The target is the HTH deoR-type domain-containing protein from a member of the DPANN group, and the binder is a nanobody.

Target sequence: MEYEEKLNERQQIALNYLSKHKKIKREEYAKMFKCSTKTAFNDLNDLVKKGVLNRMGKTGRYTYYTLKFNVQSNVQSNVQ

Starting nanobody, the first reference: QVQLVESGGGLVRTGGSLRLSCAASGSLSRWFMMKWYRQAPGLQREWIATILTKSVTDYASSVEGRFTGSRENEETVYLYLNNLEPEDTAVYYCEVILLRTGQAYWGQGTQVTVSS

The predicted pose of the binder on its target:
Amino acid sequence: MEYEEKLNERQQIALNYLSKHKKIKREEYAKMFKCSTKTAFNDLNDLVKKGVLNRMGKTGRYTYYTLKFNVQSNVQSNVQ
Amino acid sequence: QVQLVESGGGLVRTGGSLRLSCAASGSLSRWFMMKWYRQAPGLQREWIATILTKSVTDYASSVEGRFTGSRENEETVYLYLNNLEPEDTAVYYCEVILLRTGQAYWGQGTQVTVSS
Repeated sequence: MEYEEKLNERQQIALNYLSKHKKIKREEYAKMFKCSTKTAFNDLNDLVKKGVLNRMGKTGRYTYYTLKFNVQSNVQSNVQ
Repeated sequence: QVQLVESGGGLVRTGGSLRLSCAASGSLSRWFMMKWYRQAPGLQREWIATILTKSVTDYASSVEGRFTGSRENEETVYLYLNNLEPEDTAVYYCEVILLRTGQAYWGQGTQVTVSS
């Protein structure tokens, strides 16, 4: 396989979530997918390692993740 | 550098179906987001669908249930337009956003015309 790293389905759904919302915490991720907080941590930090997310905030309970670049949907523009 | 080409537009009767495609001609990162927009005459461009993977898609309420996006491979995404109505007449555009760089690319558009 020419590109070894693949995103699992949880990670892909989370990217779509982040395209419509600004951030996600590990606990929110775990609740969303009914997975352990360890799985959430591994999934989210894998996305950081892949250069898709930034890990933000202070360590501990203040940590959250955002898309590295803003990719929000282009809805009706408010020019003027 | 990435170039996108939409195709599959045309003239169809109300109730008809079309398959649009968006094909990339350059090297894409494995992680990109592809979106479909349309622009009817005299209206602003409207987001209609986001295709991230084969199993993760999102649709505007105006098209949900009638349009289906699917990702064929790393360079090609389809949008199936079913039960078309005259108000679906528009130029349809695809946009690719590379998640690792934030760069966005647009196709030239493909015309869809739905007659009564």

Every structure and every verdict below is a computer model's opinion of how the two proteins meet, not a laboratory measurement.

The first variant was D58E/T101S. In the reference, D58 in CDR2 packed on the target's K20 and formed a salt bridge with it, while T101 in CDR3 only grazed the target's F69. D58E/T101S likely disfavored complex formation, by the model's estimate, and the reference stayed as it was. The model did not settle on a reliable placement for either new side chain. E58 kept the negative charge but was longer, so the fit beside K20 may depend on length as well as charge. With two mutations made together, this variant alone could not say which one mattered.

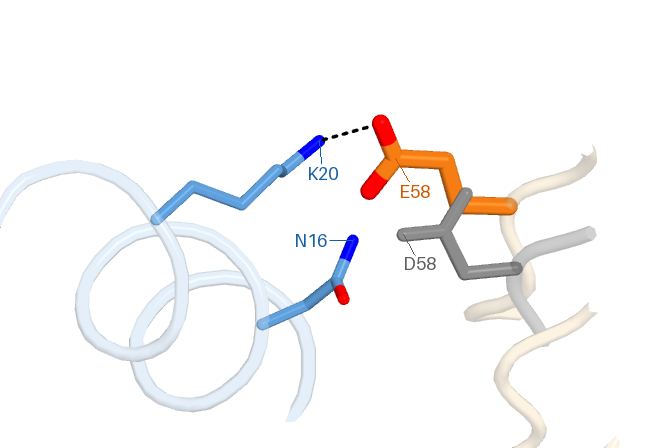
Close-up of D58E, with the old side chain in gray, the new one in orange and the target's N16 and K20 in blue. Throughout, dashed lines are the polar contacts of just the one model drawn; some don't hold up in repeat predictions, and the text doesn't count them.

Next came W31Q/T53N. W31, in CDR1, packed on the target's Y3, L7, K50 and V52. T53, in CDR2, packed on the target's Q12 and hydrogen-bonded to it. Should W31Q/T53N be made, the prediction was that recognition of the target would deteriorate, so neither mutation was kept. No dependable contacts could be read for Q31 or N53. The pair removed a large aromatic ring from a partly apolar patch, which probably contributed, though the share owed to each mutation remained open.

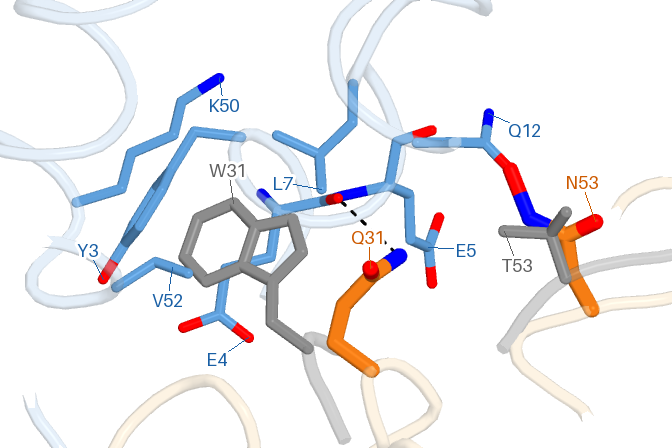
Close-up of W31Q and T53N, with the target's Y3, E4, E5, L7, Q12, K50 and V52.

I97Y changed a single CDR3 residue. I97 packed on the target's V71, one apolar side chain against another. If I97Y were made, binding of this nanobody to the target would probably be compromised, according to the model, and I97 remained. The prediction gave no trustworthy position for Y97, so the contacts could not explain the result. A plausible reading is that the tyrosine, being bulkier and carrying a polar hydroxyl, suited the spot beside V71 less well than isoleucine.

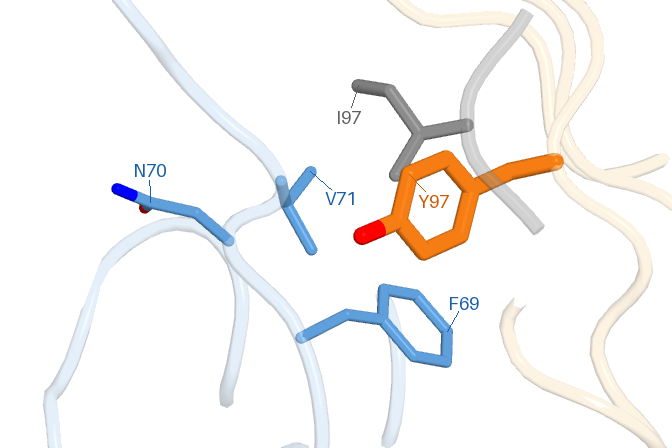
Close-up of I97Y, with the target's F69, N70 and V71.

T101S was then made by itself on the same reference. T101 made only slight contact with the target's F69. T101S, applied to this nanobody, was predicted to yield a binder about equivalent to the reference, and it was not carried forward. S101 grazed F69 just as T101 had. The mutation removed one methyl group from a residue with little contact to lose. It also shed light on the earlier pair: since T101S alone changed little, the predicted harm in D58E/T101S more likely came from D58E.

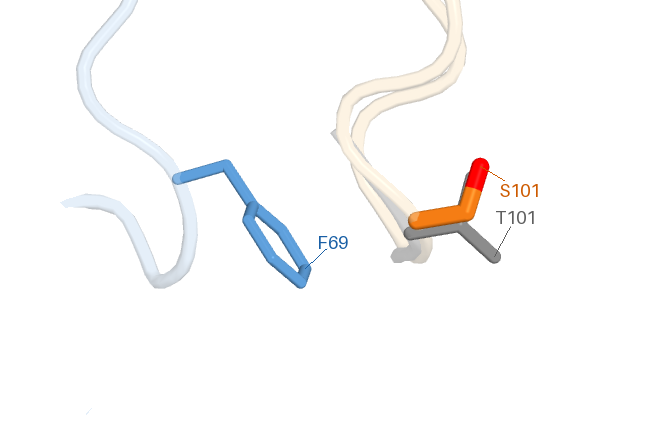
Close-up of T101S, with the target's F69.

D58Q returned to the CDR2 aspartate that packed on the target's K20 and formed a salt bridge with it. D58Q likely disfavored complex formation, in the model's view, and D58 was retained. No firm contacts could be assigned to Q58. Glutamine is uncharged, so it cannot form a salt bridge with K20, and that is the simplest explanation. It is also longer than aspartate, as glutamate is.

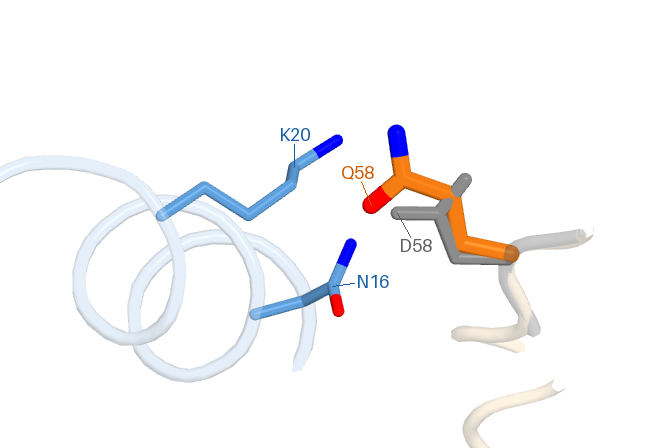
Close-up of D58Q, with the variant laid onto the earlier design's pose and the target's N16 and K20 shown.

K35H altered a CDR1 residue whose side chain hydrogen-bonded to the backbone of the target's Q72. Should K35H be made, the model expected recognition of the target to improve, and H35 became part of the new reference. H35 hydrogen-bonded to the backbone of the target's V71 and S73 and packed on Q72 and S73. Elsewhere, the binder's R30 gained salt bridges with the target's E2 and E4, and its Y37 packed on S73. Histidine offers a flat, polar ring in place of lysine's flexible chain, which probably suited this stretch of exposed backbone.

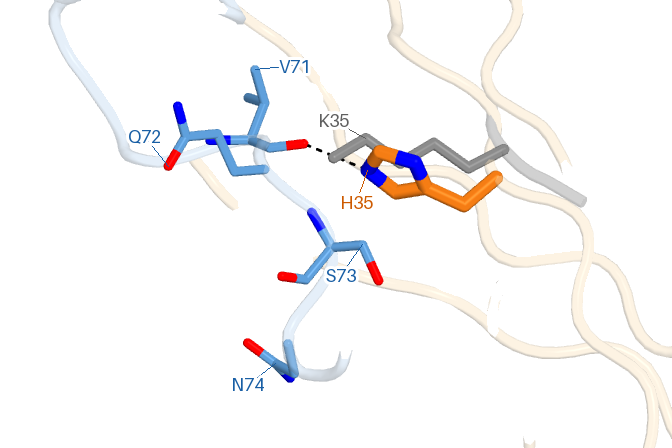
Close-up of K35H, with the target's V71, Q72, S73 and N74.

On the reference carrying H35, V56D replaced a CDR2 valine that packed on the target's I13 and N16. If V56D were made, binding would probably be compromised, the model judged, and V56 stayed. D56 did little more than brush N16, and the binder's R30 lost its packing on E2 along with its salt bridges to E2 and E4. An apolar side chain had been exchanged for a charged one that found no oppositely charged partner in this pose, which may be why the variant fell behind.

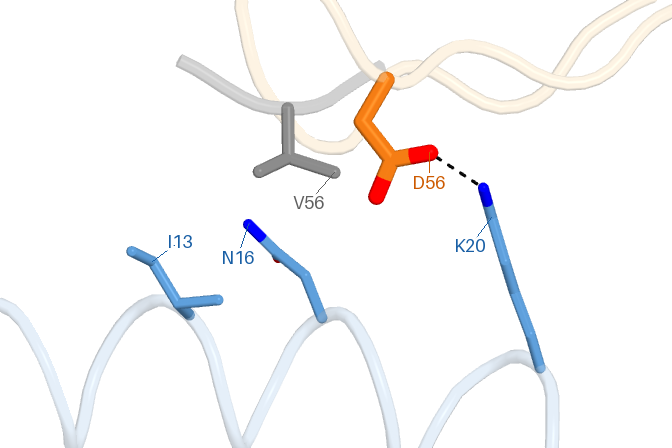
Close-up of V56D, with the target's I13, N16 and K20.

M33F/T53F was tried on that same reference. M33, in CDR1, packed on the target's S19 and V71; T53, in CDR2, packed on Q12. M33F/T53F, applied to this nanobody, was predicted to yield a tighter binder of the target, and both phenylalanines were carried forward. F33 kept the contacts of M33, while F53 packed on L7, Q12 and L15. There were losses as well: R30 let go of E2, and H35 no longer packed on Q72. The added aromatic surface, some of it against the target's leucines, probably helped. The contacts changed more at position 53, but the two mutations were never separated, so the gain belongs to the pair.

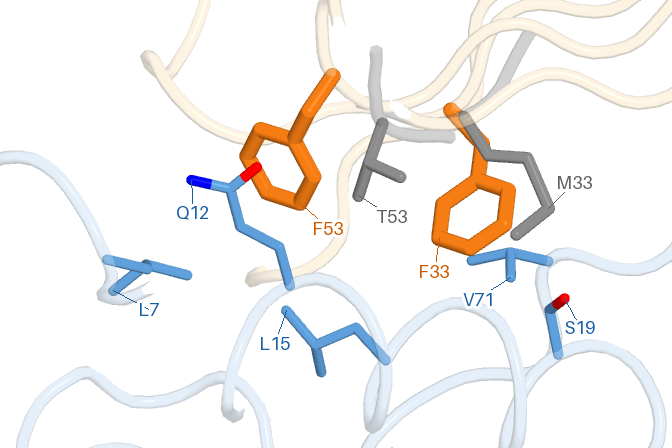
Close-up of M33F and T53F, with the target's L7, Q12, L15, S19 and V71.

I97Y was made again, now on the reference with F33, H35 and F53. As before, I97 packed on the target's V71. I97Y likely disfavored complex formation, this time by a wide predicted margin, and I97 was kept. Y97 actually made more contacts than I97 had: it hydrogen-bonded to the backbone of F69 and packed on F69, N70 and V71. W31 also gained packing on E5. H35, however, lost its hydrogen bond to the backbone of V71 and its packing on S73. The larger tyrosine may have disturbed that neighboring arrangement, but the contacts do not fully account for so large a drop.

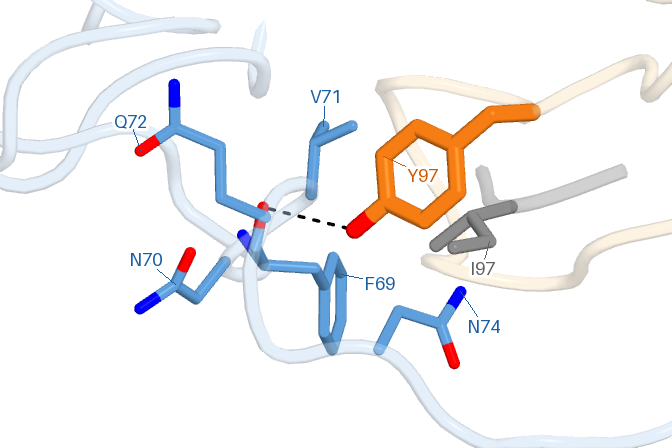
Close-up of I97Y on the later reference, with the target's F69, N70, V71, Q72 and N74.

V56D was also repeated on this reference, where V56 packed on the target's N16. Should V56D be made here, recognition of the target was predicted to improve greatly, and D56 joined the reference. D56 now formed a salt bridge with the target's K20. The binder's W31 gained a hydrogen bond to the backbone of E5, F33 packed on L15, and the backbone of F53 hydrogen-bonded to N16; L52 gave up its packing on L15. The likely reason is the pairing of opposite charges between D56 and K20. The same mutation had been predicted to do harm before F33 and F53 were present, so its value seems to depend on its surroundings.

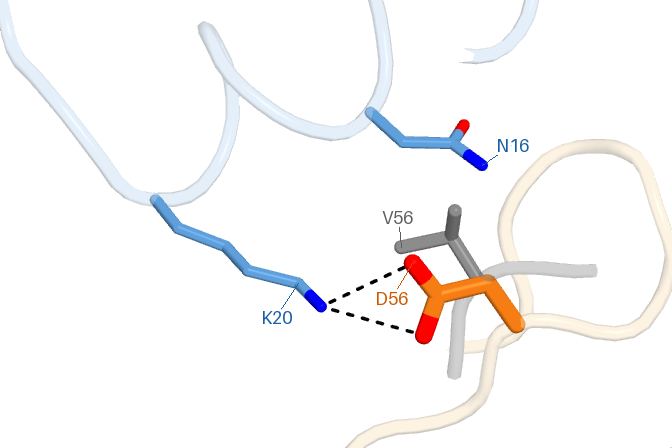
Close-up of V56D, with the old binder laid onto the new pose and the target's N16 and K20 shown.

F53I/I97V trimmed two apolar residues. F53 packed on the target's Q12, L15 and N16, with its backbone hydrogen-bonded to N16, and I97 packed on V71. If F53I/I97V were made, binding would probably be badly compromised, in the model's estimate, and the reference was unchanged. I53 retained Q12, L15 and the backbone hydrogen bond but not the packing on N16; V97 still packed on V71. Farther away, R30 lost its hydrogen bond to the backbone of E4, and W31 lost its hydrogen bond to the backbone of E5. Both new side chains were smaller, so reduced apolar contact is a reasonable inference, with the blame undivided.

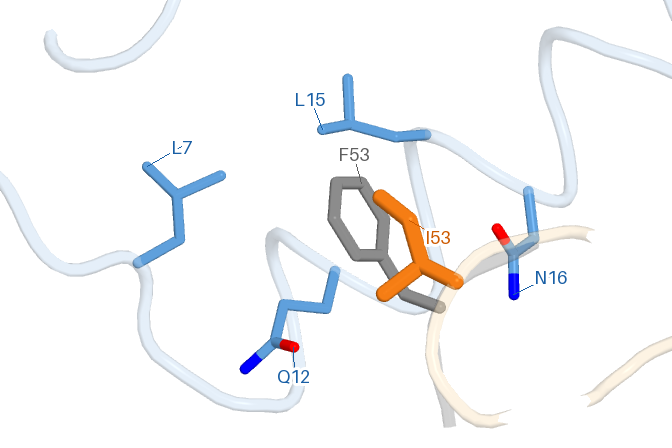
Close-up of F53I, with the target's L7, Q12, L15 and N16.

F53T/D56I affected two neighboring parts of CDR2. F53 had the contacts just described, and D56 formed its salt bridge with the target's K20. F53T/D56I, applied to this nanobody, was predicted to yield a much looser binder of the target, so F53 and D56 stayed. T53 packed only on Q12. I56 packed on Q12, I13 and N16 but could not pair with K20. S29 and R30 also lost hydrogen bonds involving E4. The variant gave up an aromatic ring and a charge pair at once, and either loss could have contributed.

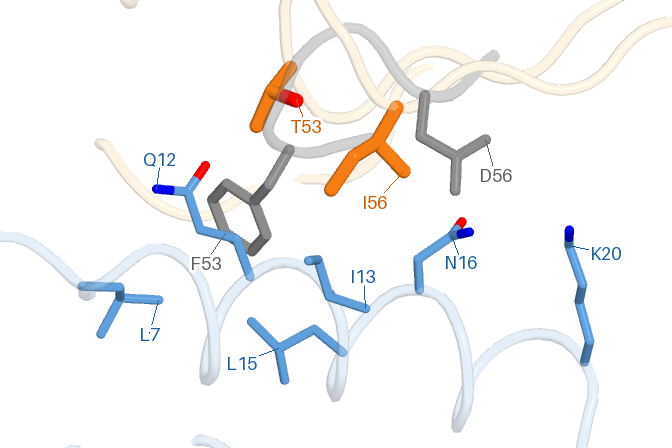
Close-up of F53T and D56I, with the target's L7, Q12, I13, L15, N16 and K20.

S29V/R30F moved to the start of CDR1. S29 hydrogen-bonded to the target's E4. R30 packed on E4, formed a salt bridge with it, and hydrogen-bonded to it through its own backbone and, from its side chain, to E4's backbone. S29V/R30F likely disfavored complex formation, the model indicated, and the reference held. Neither V29 nor F30 kept a steady contact with the target, and W31 shifted its packing from E4 to E5. Two apolar side chains had replaced a polar one and a positively charged one beside an acidic residue, a probable mismatch, though the pair left their separate effects unresolved.

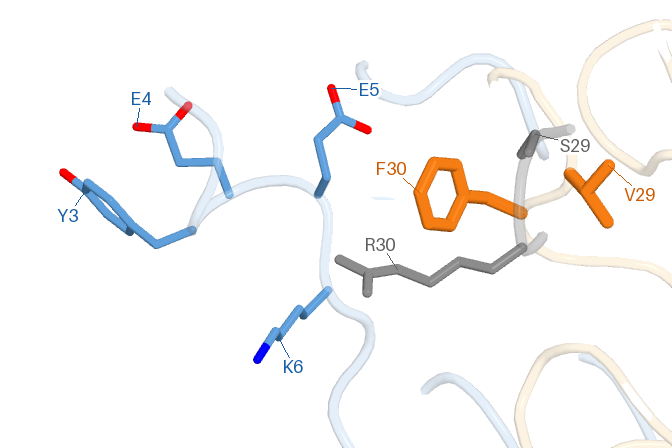
Close-up of R30F and S29V, with the target's Y3, E4, E5 and K6.

L99Q altered a CDR3 leucine that packed on the target's V52 and V71. Should L99Q be made, recognition of the target was predicted to deteriorate severely, and L99 remained. The model could not place Q99 with any assurance, so there were no new contacts to interpret. The likely problem is polarity: glutamine put an amide where leucine had met two valines.

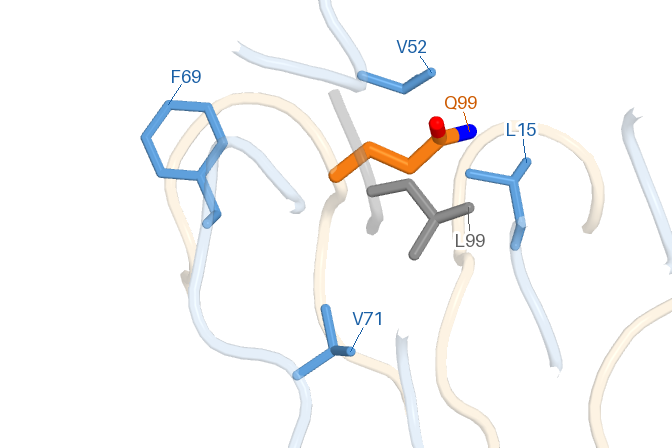
Close-up of L99Q, with the variant laid onto the earlier design's pose and the target's L15, V52, F69 and V71 shown.

R30L tested position 30 without a change at S29. R30 still had its salt bridge, packing and hydrogen bonds with the target's E4. If R30L were made, binding would probably be compromised, by the model's reckoning, and R30 was kept. L30 packed on E4 but had lost the salt bridge and the hydrogen bonds. Leucine has no charge to offer a glutamate, which is the probable reason. The result also suggests that losing R30 was at least part of the trouble in S29V/R30F.

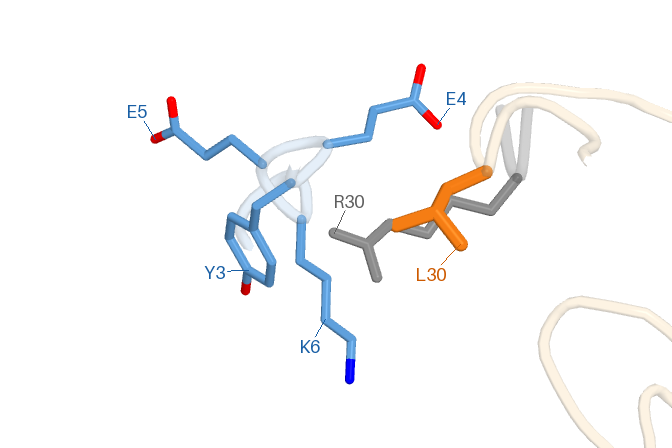
Close-up of R30L, with the target's Y3, E4, E5 and K6.

W31R/L99I combined CDR1 with CDR3. W31 packed on the target's E4, L7, K50 and V52 and hydrogen-bonded to the backbone of E5; L99 packed on V52 and V71. W31R/L99I, applied to this nanobody, was predicted to yield a far looser binder of the target, and neither mutation was adopted. R31 touched E4 and E5 only lightly, despite their opposite charge, and I99 kept V52 but lost V71. Y37 gained packing on S73, while S29 and R30 lost hydrogen bonds involving E4. Loss of the broad tryptophan ring is a likely factor, but L99I may have contributed too.

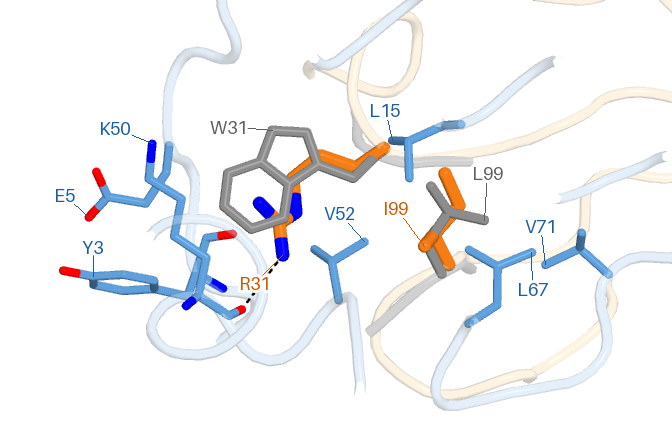
Close-up of W31R and L99I, with the target's Y3, E5, L15, K50, V52, L67 and V71.

H35Y/R100I was the next variant. H35 hydrogen-bonded to the backbone of the target's V71 and S73 and packed on Q72 and S73, while the side chain of R100, in CDR3, hydrogen-bonded to the backbone of K50. H35Y/R100I likely disfavored complex formation, and strongly so in the prediction, leaving the reference intact. Y35 kept the hydrogen bond to V71 and the packing on S73 but lost the rest. I100 packed on G51 and, having no polar group in its side chain, could not replace the hydrogen bond to K50. Contacts with E4 from S29, R30 and W31 also thinned out. The two mutations cannot be weighed separately.

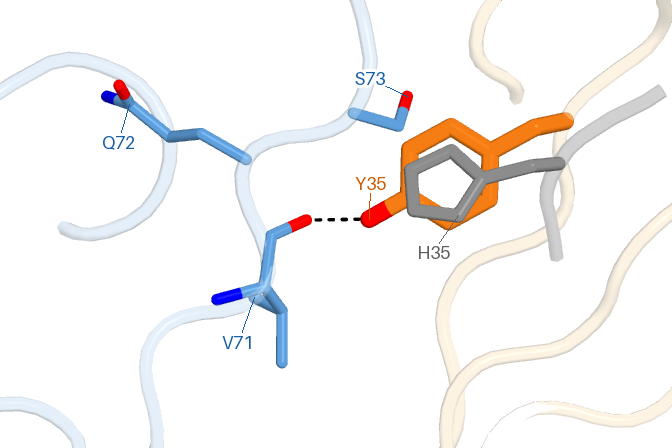
Close-up of H35Y, with the target's V71, Q72 and S73.

That was the last variant, and the best design overall was the reference carrying M33F, K35H, T53F and V56D, predicted to bind far better than the starting nanobody.

Final nanobody: QVQLVESGGGLVRTGGSLRLSCAASGSLSRWFFMHWYRQAPGLQREWIATILFKSDTDYASSVEGRFTGSRENEETVYLYLNNLEPEDTAVYYCEVILLRTGQAYWGQGTQVTVSS

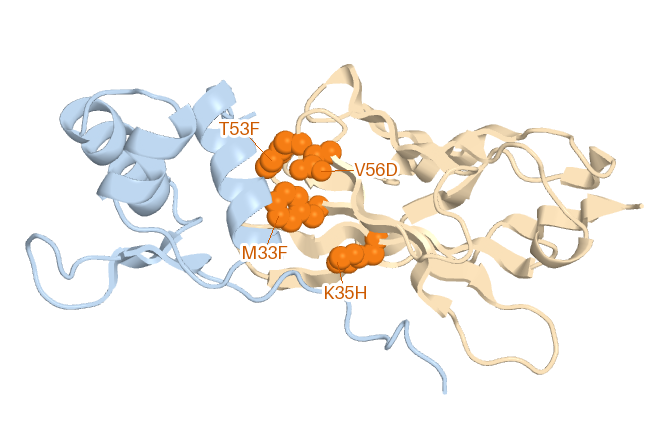
The whole final complex, with the target in pale blue, the binder in pale orange and the side chains that differ from the start as orange spheres.

What this target wants from a binder, as far as the predictions go, is a mix of well-placed charge and apolar surface. Near the target's K20, they favor aspartate at binder positions 58 and 56. At 58, glutamine fared worse alone and glutamate fared worse alongside a nearly neutral T101S, so both charge and length seem to matter. At 56, aspartate looked useful only once F33 and F53 were in place. Near the target's E4, the predictions favor arginine at position 30 over leucine, and probably over phenylalanine.

The apolar contacts run from the target's L7 and L15 to V52 and V71. They favor tryptophan at 31, phenylalanine at 33 and 53, isoleucine at 97 and leucine at 99. The evidence is firmest against tyrosine at 97 and glutamine at 99, which were each tried alone; the replacements for W31 and F53, and the gain from the two phenylalanines, all came in pairs. Along the target's V71 to S73, histidine at 35 was favored over lysine, and perhaps over tyrosine. R100 appears useful for reaching the backbone of K50, but it was changed only together with H35. Position 101 tolerated serine.

The changes to avoid are those that take the charge from 58 or 30, put a polar side chain at 99, or enlarge 97. The tyrosine at 97 also carries a broader caution: it gained contacts of its own and was still predicted to bind far worse, so a longer list of contacts at one residue does not guarantee a better interface.